The starting design is a 120-residue nanobody that sits against a helix, a strand and a loop of its target, an integrase DNA-binding domain-containing protein from Alphaproteobacteria. All structures and binding outcomes described here come from computation, and none has been measured.

Target sequence: MSLTTLKVRHAKPGRHADAHGLYLHVRESGARSWVLRIQHRGSRRDFGLGPVHEVSLAETRALAAELRKQVRTGLEPQRERPGRRRSAPTFESVARDC

Starting nanobody, numbered sequentially along the chain like the target: DVQLVESGGGLVQPGGSLRLSCAASGDHFPYFLMGWYRQAPGKQRELVATIVHYEDRAYADSVKGRFTISRDNAKNTVYLQMNSLRPEDTAVYYCNALIVPGYGSRSYYWGQGTLVTVSS

Computed backbone of the complex, before any changes:
């Protein structure tokens, strides 16, 4: 069911699924764009991720994965190490000024 | 290489409004994800709003209908309009950008944060 770069170039007008709500939308005009459909808490939202000529299949898959995670969890993206929170003030240090 | 600078935080009464700005500098303003997060004392940093290029947006349930995220690509700036503010909105607000270069690697950038205090 996944898309390939060949399919992306040659697919006919319509919606062509990749995975997890990501699809290629080919218009009757031939214009090709990426769309992510997310079902969240009974609501359906479509997110346009850009045209094929500006956003590659690999790029749109990465965007879609991160956007799904953000919308569904509400947690900060990709947490690895404490040092990745550079310079962010703690609430206690900032609260002194209030 | 991208730097994010937040501004617009401050002290405001309940029911009031503030507009946060996040100016991006360095590289070209990308088509990728931009967003606002907040961290209240003793809590995890949580997503408030996210925006993809142009109009498509998502919001945390706690702010839906009160907050609006927008972007101005000419100024490389993302905004958070916060209306009907409540004491529970008190937090440090952080701007975030996810940039995905053409090679598939991901880079996350965070601003320094701007404090919003909502109290009588």
């Amino acid at each position: 069911m996944s898309l390939t770069t060949l399919k992306v170039r040659h697919a006919k007008p319509g919606r062509h699924a990749d995975a997890h709500g990501l699809y290629l939308h080919v218009r009757e005009s031939g214009a090709r764009s990426w769309v992510l459909r997310i079902q969240h808490r009974g609501s359906r939202r479509d997110f346009g991720l850009g045209p094929v000529h500006e956003v590659s299949l690999a790029e749109t898959r990465a965007l879609a994965a991160e956007l799904r995670k953000q919308v569904r969890t509400g947690l900060e993206p990709q947490r690895e190490r404490p040092g990745r929170r550079r310079s962010a003030p703690t609430f206690e240090s900032v609260a002194r000024d209030c | 290489d991208v730097q994010l600078v937040e501004s617009g935080g401050g002290l405001v009464q309940p029911g009031g409004s503030l507009r946060l700005s996040c100016a991006a500098s360095g590289d070209h303003f990308p088509y990728f994800l931009m967003g606002w997060y907040r961290q209240a004392p003793g809590k995890q940093r949580e997503l408030v709003a996210t925006i993809v290029h142009y109009e498509d947006r998502a919001y945390a349930d706690s702010v839906k209908g009160r907050f609006t995220i927008s972007r101005d690509n000419a100024k490389n700036t993302v905004y958070l309009q916060m209306n009907s503010l409540r004491p529970e909105d008190t937090a440090v607000y952080y701007c975030n950008a996810l940039i995905v270069p053409g090679y598939g690697s991901r880079s996350y950038y965070w601003g320094q944060g701007t404090l919003v205090t909502v109290s009588s």

CDR1 and CDR3 cover the target helix running from E59 to Q70, while CDR2 meets the strand at F47 and G48. The framework lies against the target's G74 to P77 loop, and its R45 and D61 form salt bridges with target E76 and R41, respectively. Each trial alters the incumbent, the best design so far, and substitutions carry forward only when predicted binding improves.

The first trial is N96F, at a CDR3 asparagine that grazes target P77. Its predicted binding outlook is strongly negative, and the variant has no dependable pose. So faint a contact explains little, though the phenyl ring may be too bulky for this spot.

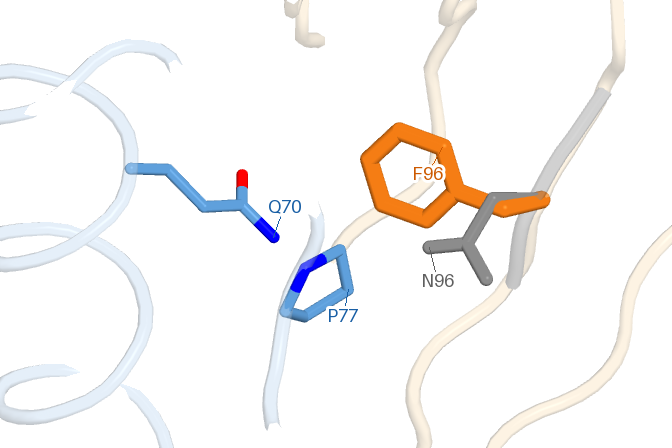
N96F overlaid on the earlier pose near target Q70 and P77, with the old side chain gray, the new one orange and target residues blue. Each close-up shows one of several predicted models, with close polar atoms joined by dashes; the text follows the consensus of the predictions, so the two can differ.

L33V shortens a CDR1 leucine that rests on target E66 and L67. The variant is predicted to be less able to bind, and it cannot be placed with confidence. Valine keeps the hydrophobic character but probably lacks the reach to cover the helix.

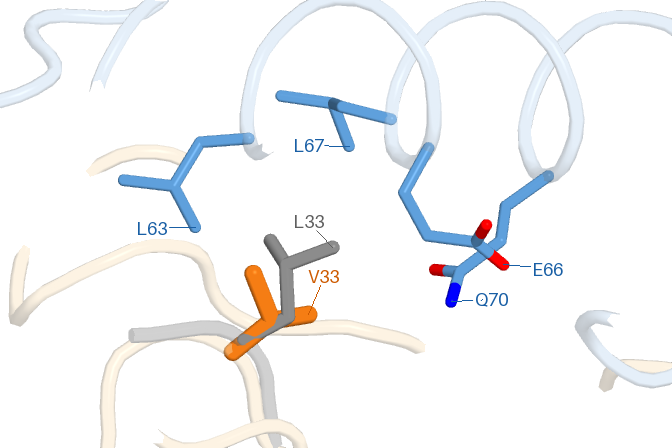
L33V overlaid on the earlier pose, with target L63, E66, L67 and Q70.

R57Y+A58M changes neighbors in CDR2, where the arginine brushes target F47 and the alanine packs against it. As far as predicted binding goes, the pair is about neutral and is not kept. In a shifted pose, Y57 meets target R81, and M58 spreads over F47, L67, Q70, L75, E76 and P77. The salt bridge from binder D61 to target R41 disappears, so gains and losses may cancel.

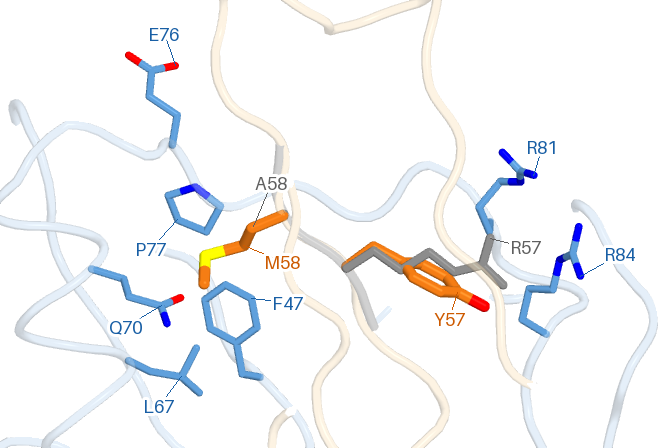
R57Y+A58M with the old binder laid onto the new pose, near target F47, L67, Q70 and R81.

D56R reverses the charge of a CDR2 aspartate that lies on target F47 and hydrogen bonds to the backbone of G48. Modelled engagement of the target wanes sharply, and no reliable pose emerges. A short carboxylate can accept a hydrogen bond from a backbone amide, a job for which the long, positive arginine seems ill suited.

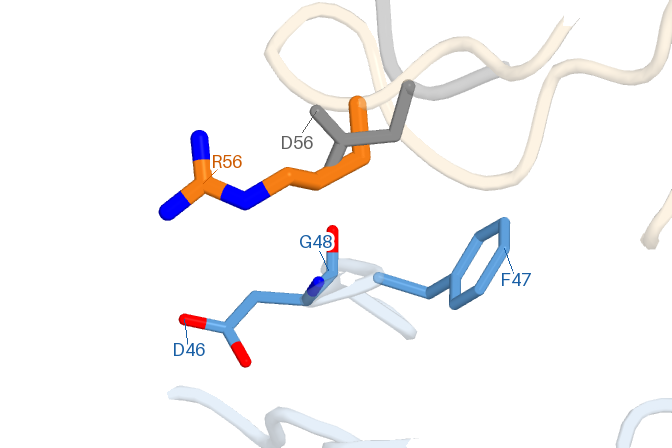
D56R beside target D46, F47 and G48.

R57L replaces the arginine that lightly touches target F47, this time with no accompanying change. For predicted binding, it is detrimental, leaving the pose uncertain. The arginine's marginal contact does not account for the loss.

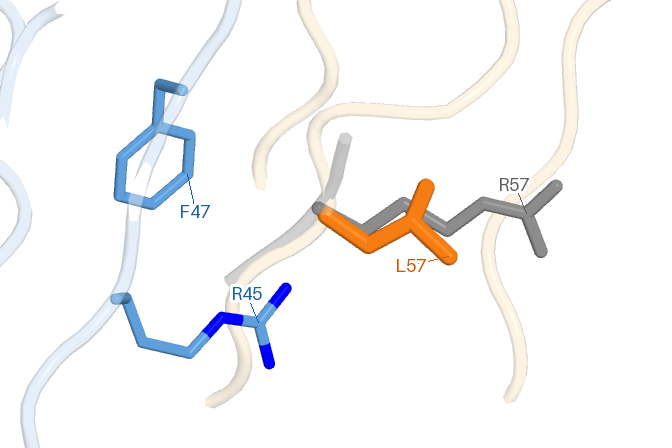
R57L overlaid on the earlier pose, with target R45 and F47.

V52R puts a long, charged side chain in place of a CDR2 valine that only skims target G48, L49 and L67. The computed outlook is strongly negative, with no trustworthy pose. These surroundings are largely nonpolar, and arginine would probably be buried without a partner for its charge.

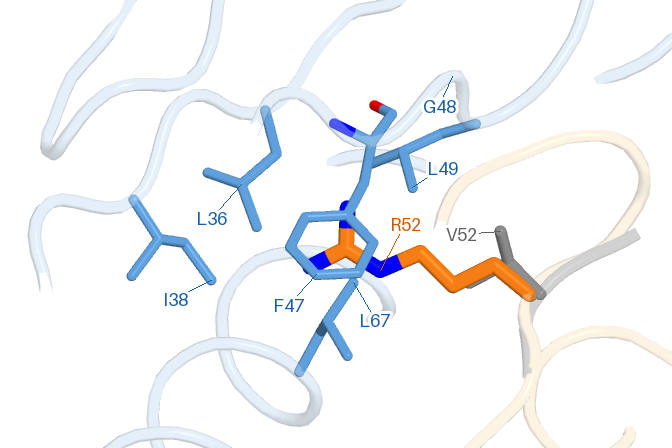
V52R overlaid on the earlier pose, among target F47, G48, L49 and L67.

E55G removes a CDR2 glutamate that has no stable contact with the target. This variant is predicted to be better able to bind, and it becomes the incumbent. The pose shifts, but the glycine makes no lasting contact either. The benefit is presumably indirect, perhaps because glycine lets the loop turn more easily between binder Y54 and D56.

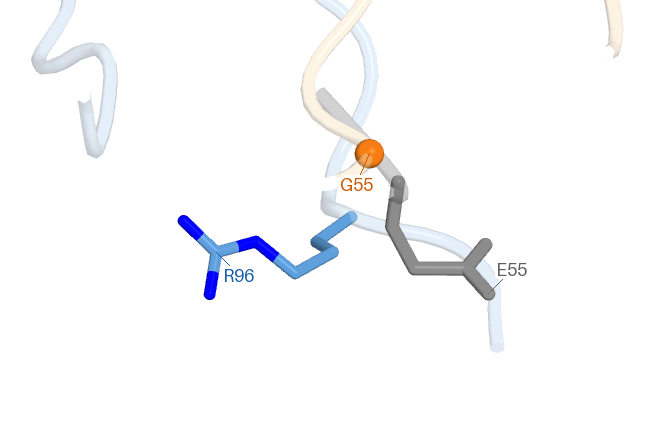
E55G with the old binder laid onto the new pose, near target R96.

Y59D exchanges a CDR2 tyrosine, also without a regular target partner, for aspartate. As far as binding goes, the model finds it roughly neutral, so the tyrosine stays. The aspartate just reaches target R45, and in the adjusted pose the binder's Y37 and R45 gain contact with target E76, the arginine through a salt bridge. These additions evidently bring no net advantage.

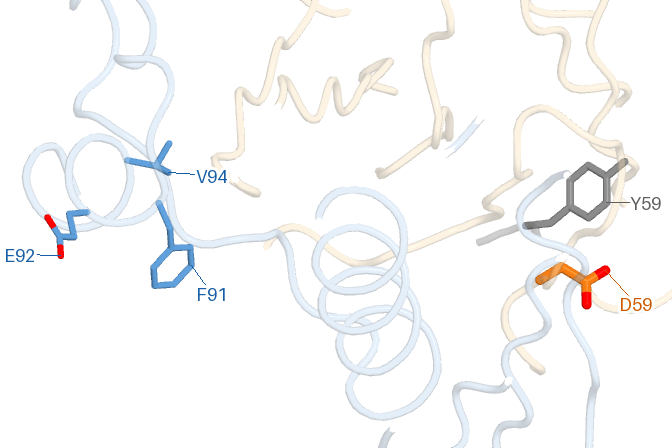
Y59D near target F91, E92 and V94.

L33Q makes a polar residue of the leucine that now lies across target L63, E66 and L67. Predicted engagement weakens. The glutamine hydrogen bonds to target Q70, while binder T50 loses its own bond to that residue and nearby contacts rearrange as the pose moves. Together with L33V, this suggests that the site needs both the length and the nonpolar surface of leucine.

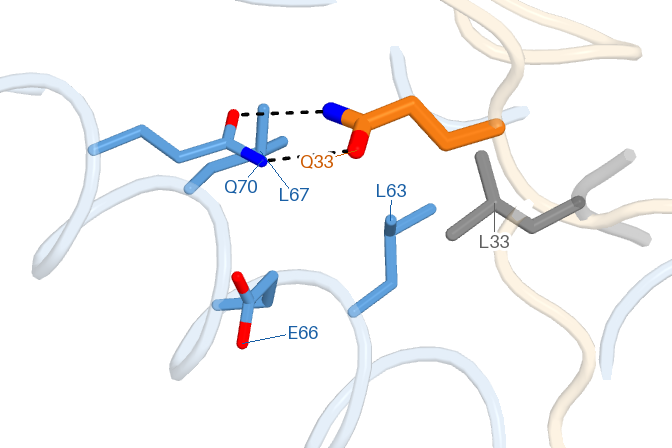
L33Q against target L63, E66, L67 and Q70.

L98Y+R106E alters CDR3, where the leucine packs against target E66 and the arginine skirts A62, A65 and E66. For modelled binding, the pair is beneficial, and both substitutions enter the incumbent. Y98 covers target L63 as well as E66, whereas E106 has no persistent contact. With a shift in pose, binder V100 gains target L63, and binder Y103 packs against and hydrogen bonds to target E59. Fuller coverage of the helix is a plausible cause, but neither substitution is tested alone.

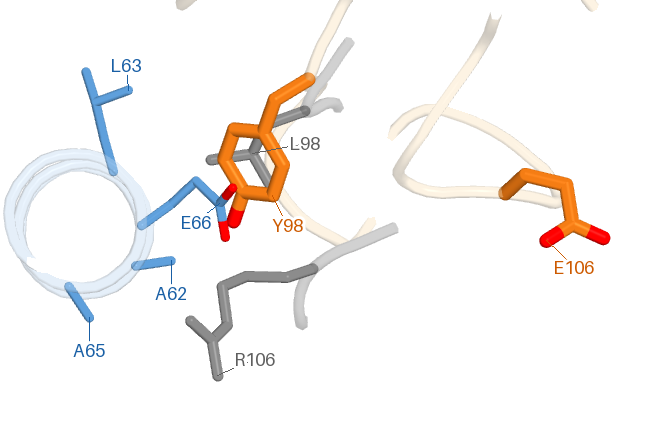
L98Y+R106E beside target A62, L63, A65 and E66.

Y54R+V100Y changes both CDR2 and CDR3. The old tyrosine lies along target L49, G50 and P51 and hydrogen bonds to E54, while the valine sits on target E59 and L63. The predicted outlook is strongly negative. The nanobody adopts a different pose, with R54 bonded to the backbone of target G48 and Y100 resting on A65. Both positions lose their former partners, and the damage cannot be assigned to either one.

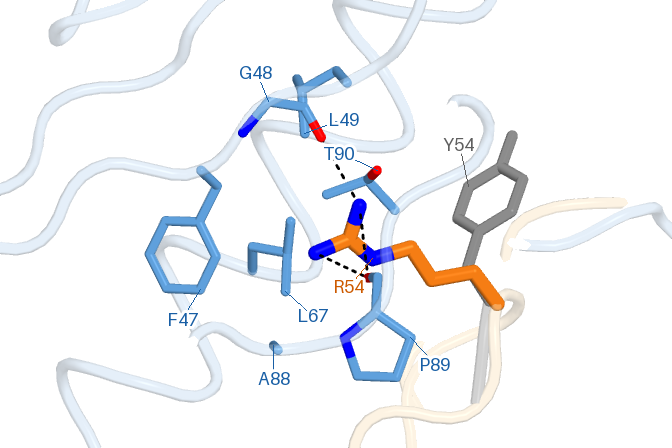
Y54R with the old binder laid onto the new pose, near target F47, G48, L49 and L67.

Y54D takes away the same tyrosine, which spans target L49 to P51 and bonds to E54, but leaves binder V100 intact. The variant is expected to be less able to bind. As the pose shifts, the aspartate touches target G48 and hydrogen bonds to the backbone of G50, and binder V52 gains target L67. These contacts apparently cannot replace a broad ring, and a negative charge near target E54 may add to the cost.

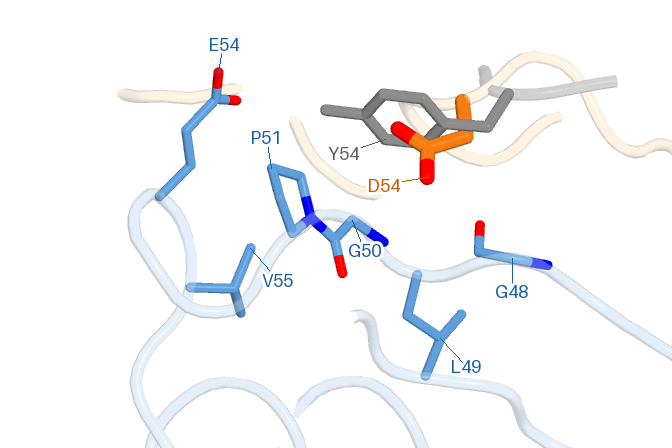
Y54D with target G48, L49, G50, P51 and E54.

D56L puts a nonpolar side chain of similar size where the aspartate touches target F47 and bonds to the G48 backbone. As far as computed binding goes, it is severely detrimental. The leucine packs against target F47 and L67, but the hydrogen bond is gone, the pose moves and binder V100 loses target E59. Since arginine also fares badly here, the aspartate's backbone bond probably helps hold CDR2 in register.

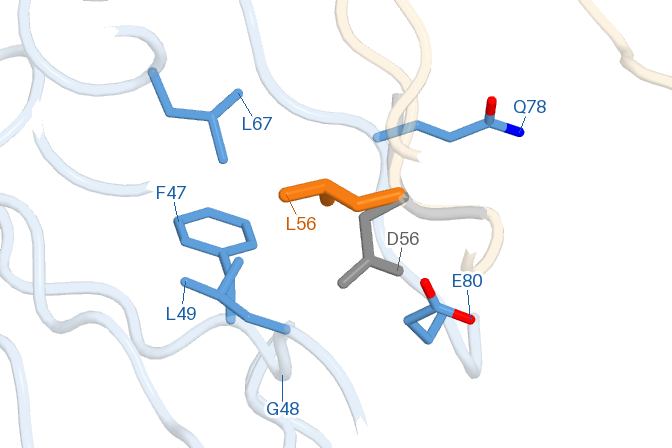
D56L with the old binder laid onto the new pose, near target F47, G48, L49 and L67.

G104L adds a side chain at a CDR3 glycine that makes no sustained target contact. Predicted engagement intensifies, and the substitution joins the incumbent. The leucine also stays clear of the target, so the contacts offer no explanation. It may restrict the loop to a useful shape.

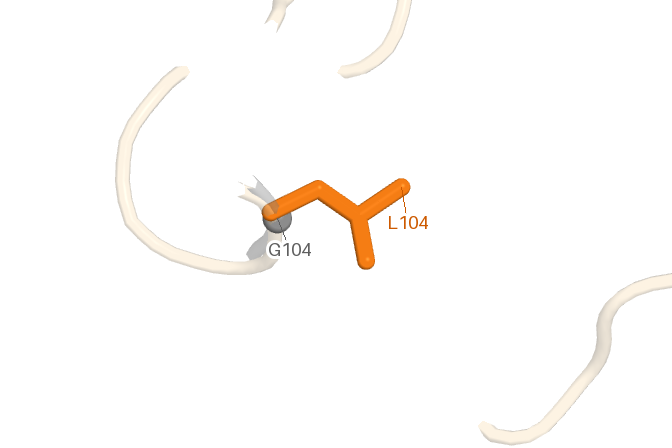
G104L with the old binder laid onto the new pose, and no target residue close enough to be drawn.

S107Y enlarges another CDR3 residue that lacks a consistent target contact. For binding, it is predicted to be detrimental. The tyrosine finds no partner, and binder Y37 loses its hydrogen bond to target Q70. The ring may disturb its neighbors, although the cause is unclear.

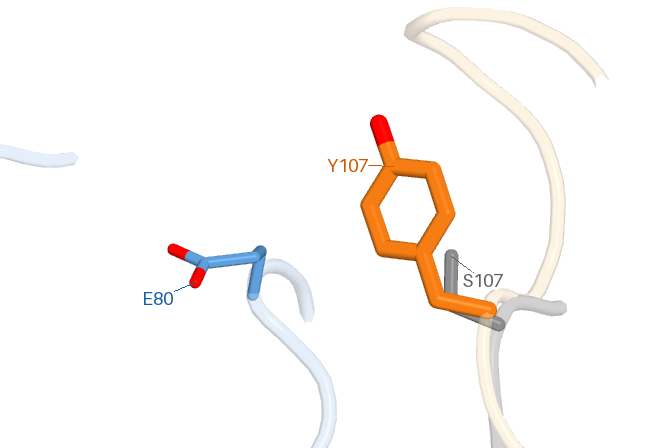
S107Y with the old binder laid onto the new pose, near target E80.

V52L lengthens the CDR2 valine, which by now packs against target L49. The modelled outlook is positive, and this variant becomes the incumbent. The leucine reaches target F47, L49, L63 and L67, bridging the strand and the helix. Filling this hydrophobic patch, which arginine seemed unable to occupy, likely outweighs the accompanying loss of the bond between binder Y37 and target Q70.

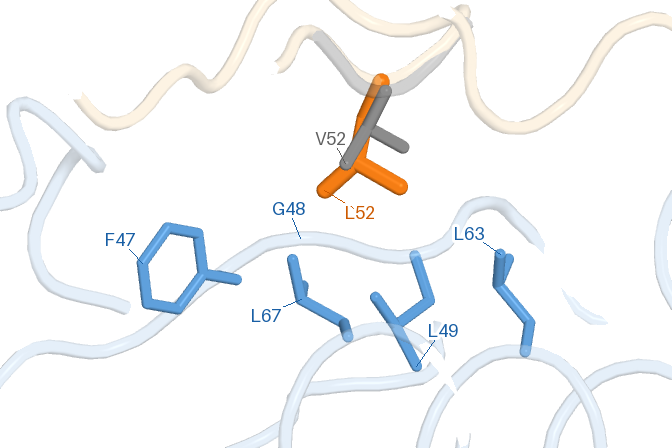
V52L among target F47, G48, L49, L63 and L67.

R57Y is now made alone, at an arginine that in the incumbent packs against target V94 and shares a backbone hydrogen bond with it. The variant is predicted to be about as able to bind, so the arginine remains. The tyrosine keeps the packing, but the backbone bond lapses and binder Y59 loses touch with V94. A positive charge seems dispensable here, although the earlier leucine result shows that not every replacement serves.

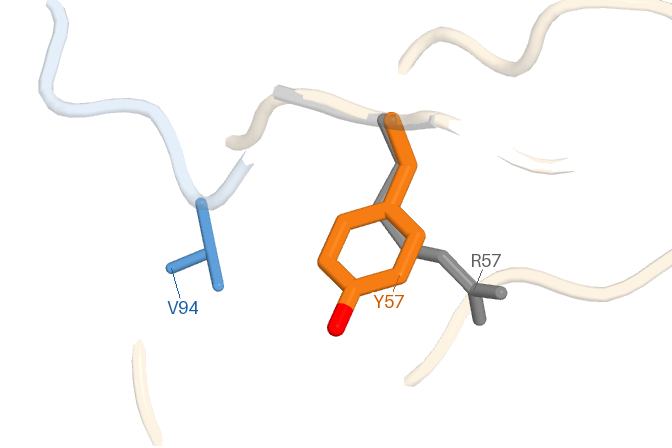
R57Y beside target V94.

A58I enlarges the CDR2 alanine that lies against target F47 and S93. As far as predicted binding goes, it is highly detrimental. The isoleucine touches target F47 and L67, but binder L52 loses target L49 and L63, and binder F32 loses target E59. Its rigid branch may wedge the surfaces apart. Flexible methionine was tolerated here, though alongside R57Y and in an earlier design.

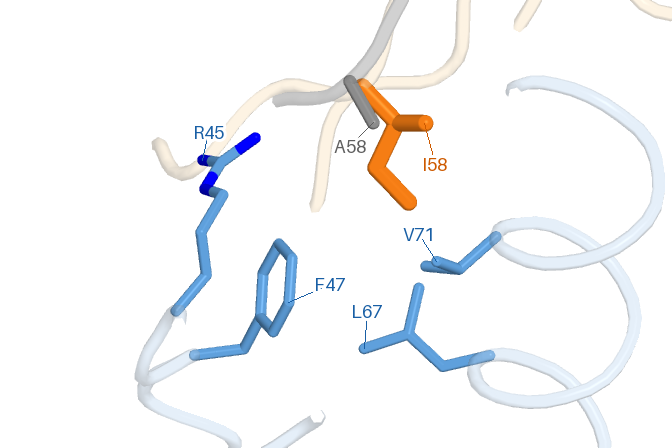
A58I with the old binder laid onto the new pose, near target R45, F47, L67 and V71.

The best design overall is therefore V52L+E55G+L98Y+G104L+R106E. It is predicted to bind far better than the start, with a confidently modelled interface.

Final sequence: DVQLVESGGGLVQPGGSLRLSCAASGDHFPYFLMGWYRQAPGKQRELVATILHYGDRAYADSVKGRFTISRDNAKNTVYLQMNSLRPEDTAVYYCNAYIVPGYLSESYYWGQGTLVTVSS

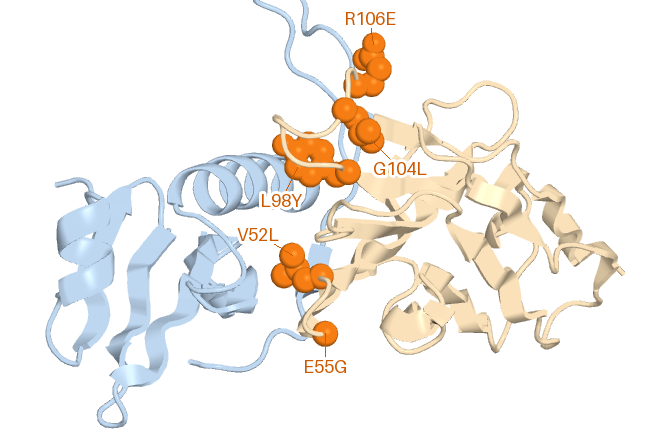
The final complex, with the target pale blue, the binder pale orange and side chains that differ from the start as orange spheres.

The predictions favor a binder that covers the target's hydrophobic patch of F47, L49, L63 and L67 with well-fitted nonpolar side chains, notably leucines at binder positions 33 and 52. Along the strand, they favor Y54 lying over target L49 to P51, D56 bonding to the G48 backbone, and a small A58 against F47. Glycine at 55 and leucine at 104 appear to help without lasting contacts of their own.

In the final model, binder F32, Y98, V100, Y103 and Y108 cover the helix, with the last two hydrogen bonding to target E59 and E66, respectively, while binder T50 bonds to target Q70. Binder R57, Y59 and D61 pair through their backbones with the target's T90 to V94 stretch, and binder R45 and K64 form salt bridges with target E76 and E92. Most of these supporting positions are untested individually.

The predictions disfavor a shorter or polar residue at binder position 33, arginine at 52, loss of the ring at 54 or the aspartate at 56, leucine at 57, isoleucine at 58, and aromatic bulk at 96 or 107. Added hydrophobic surface seems to pay when it fills a gap and leaves the neighboring packing in place.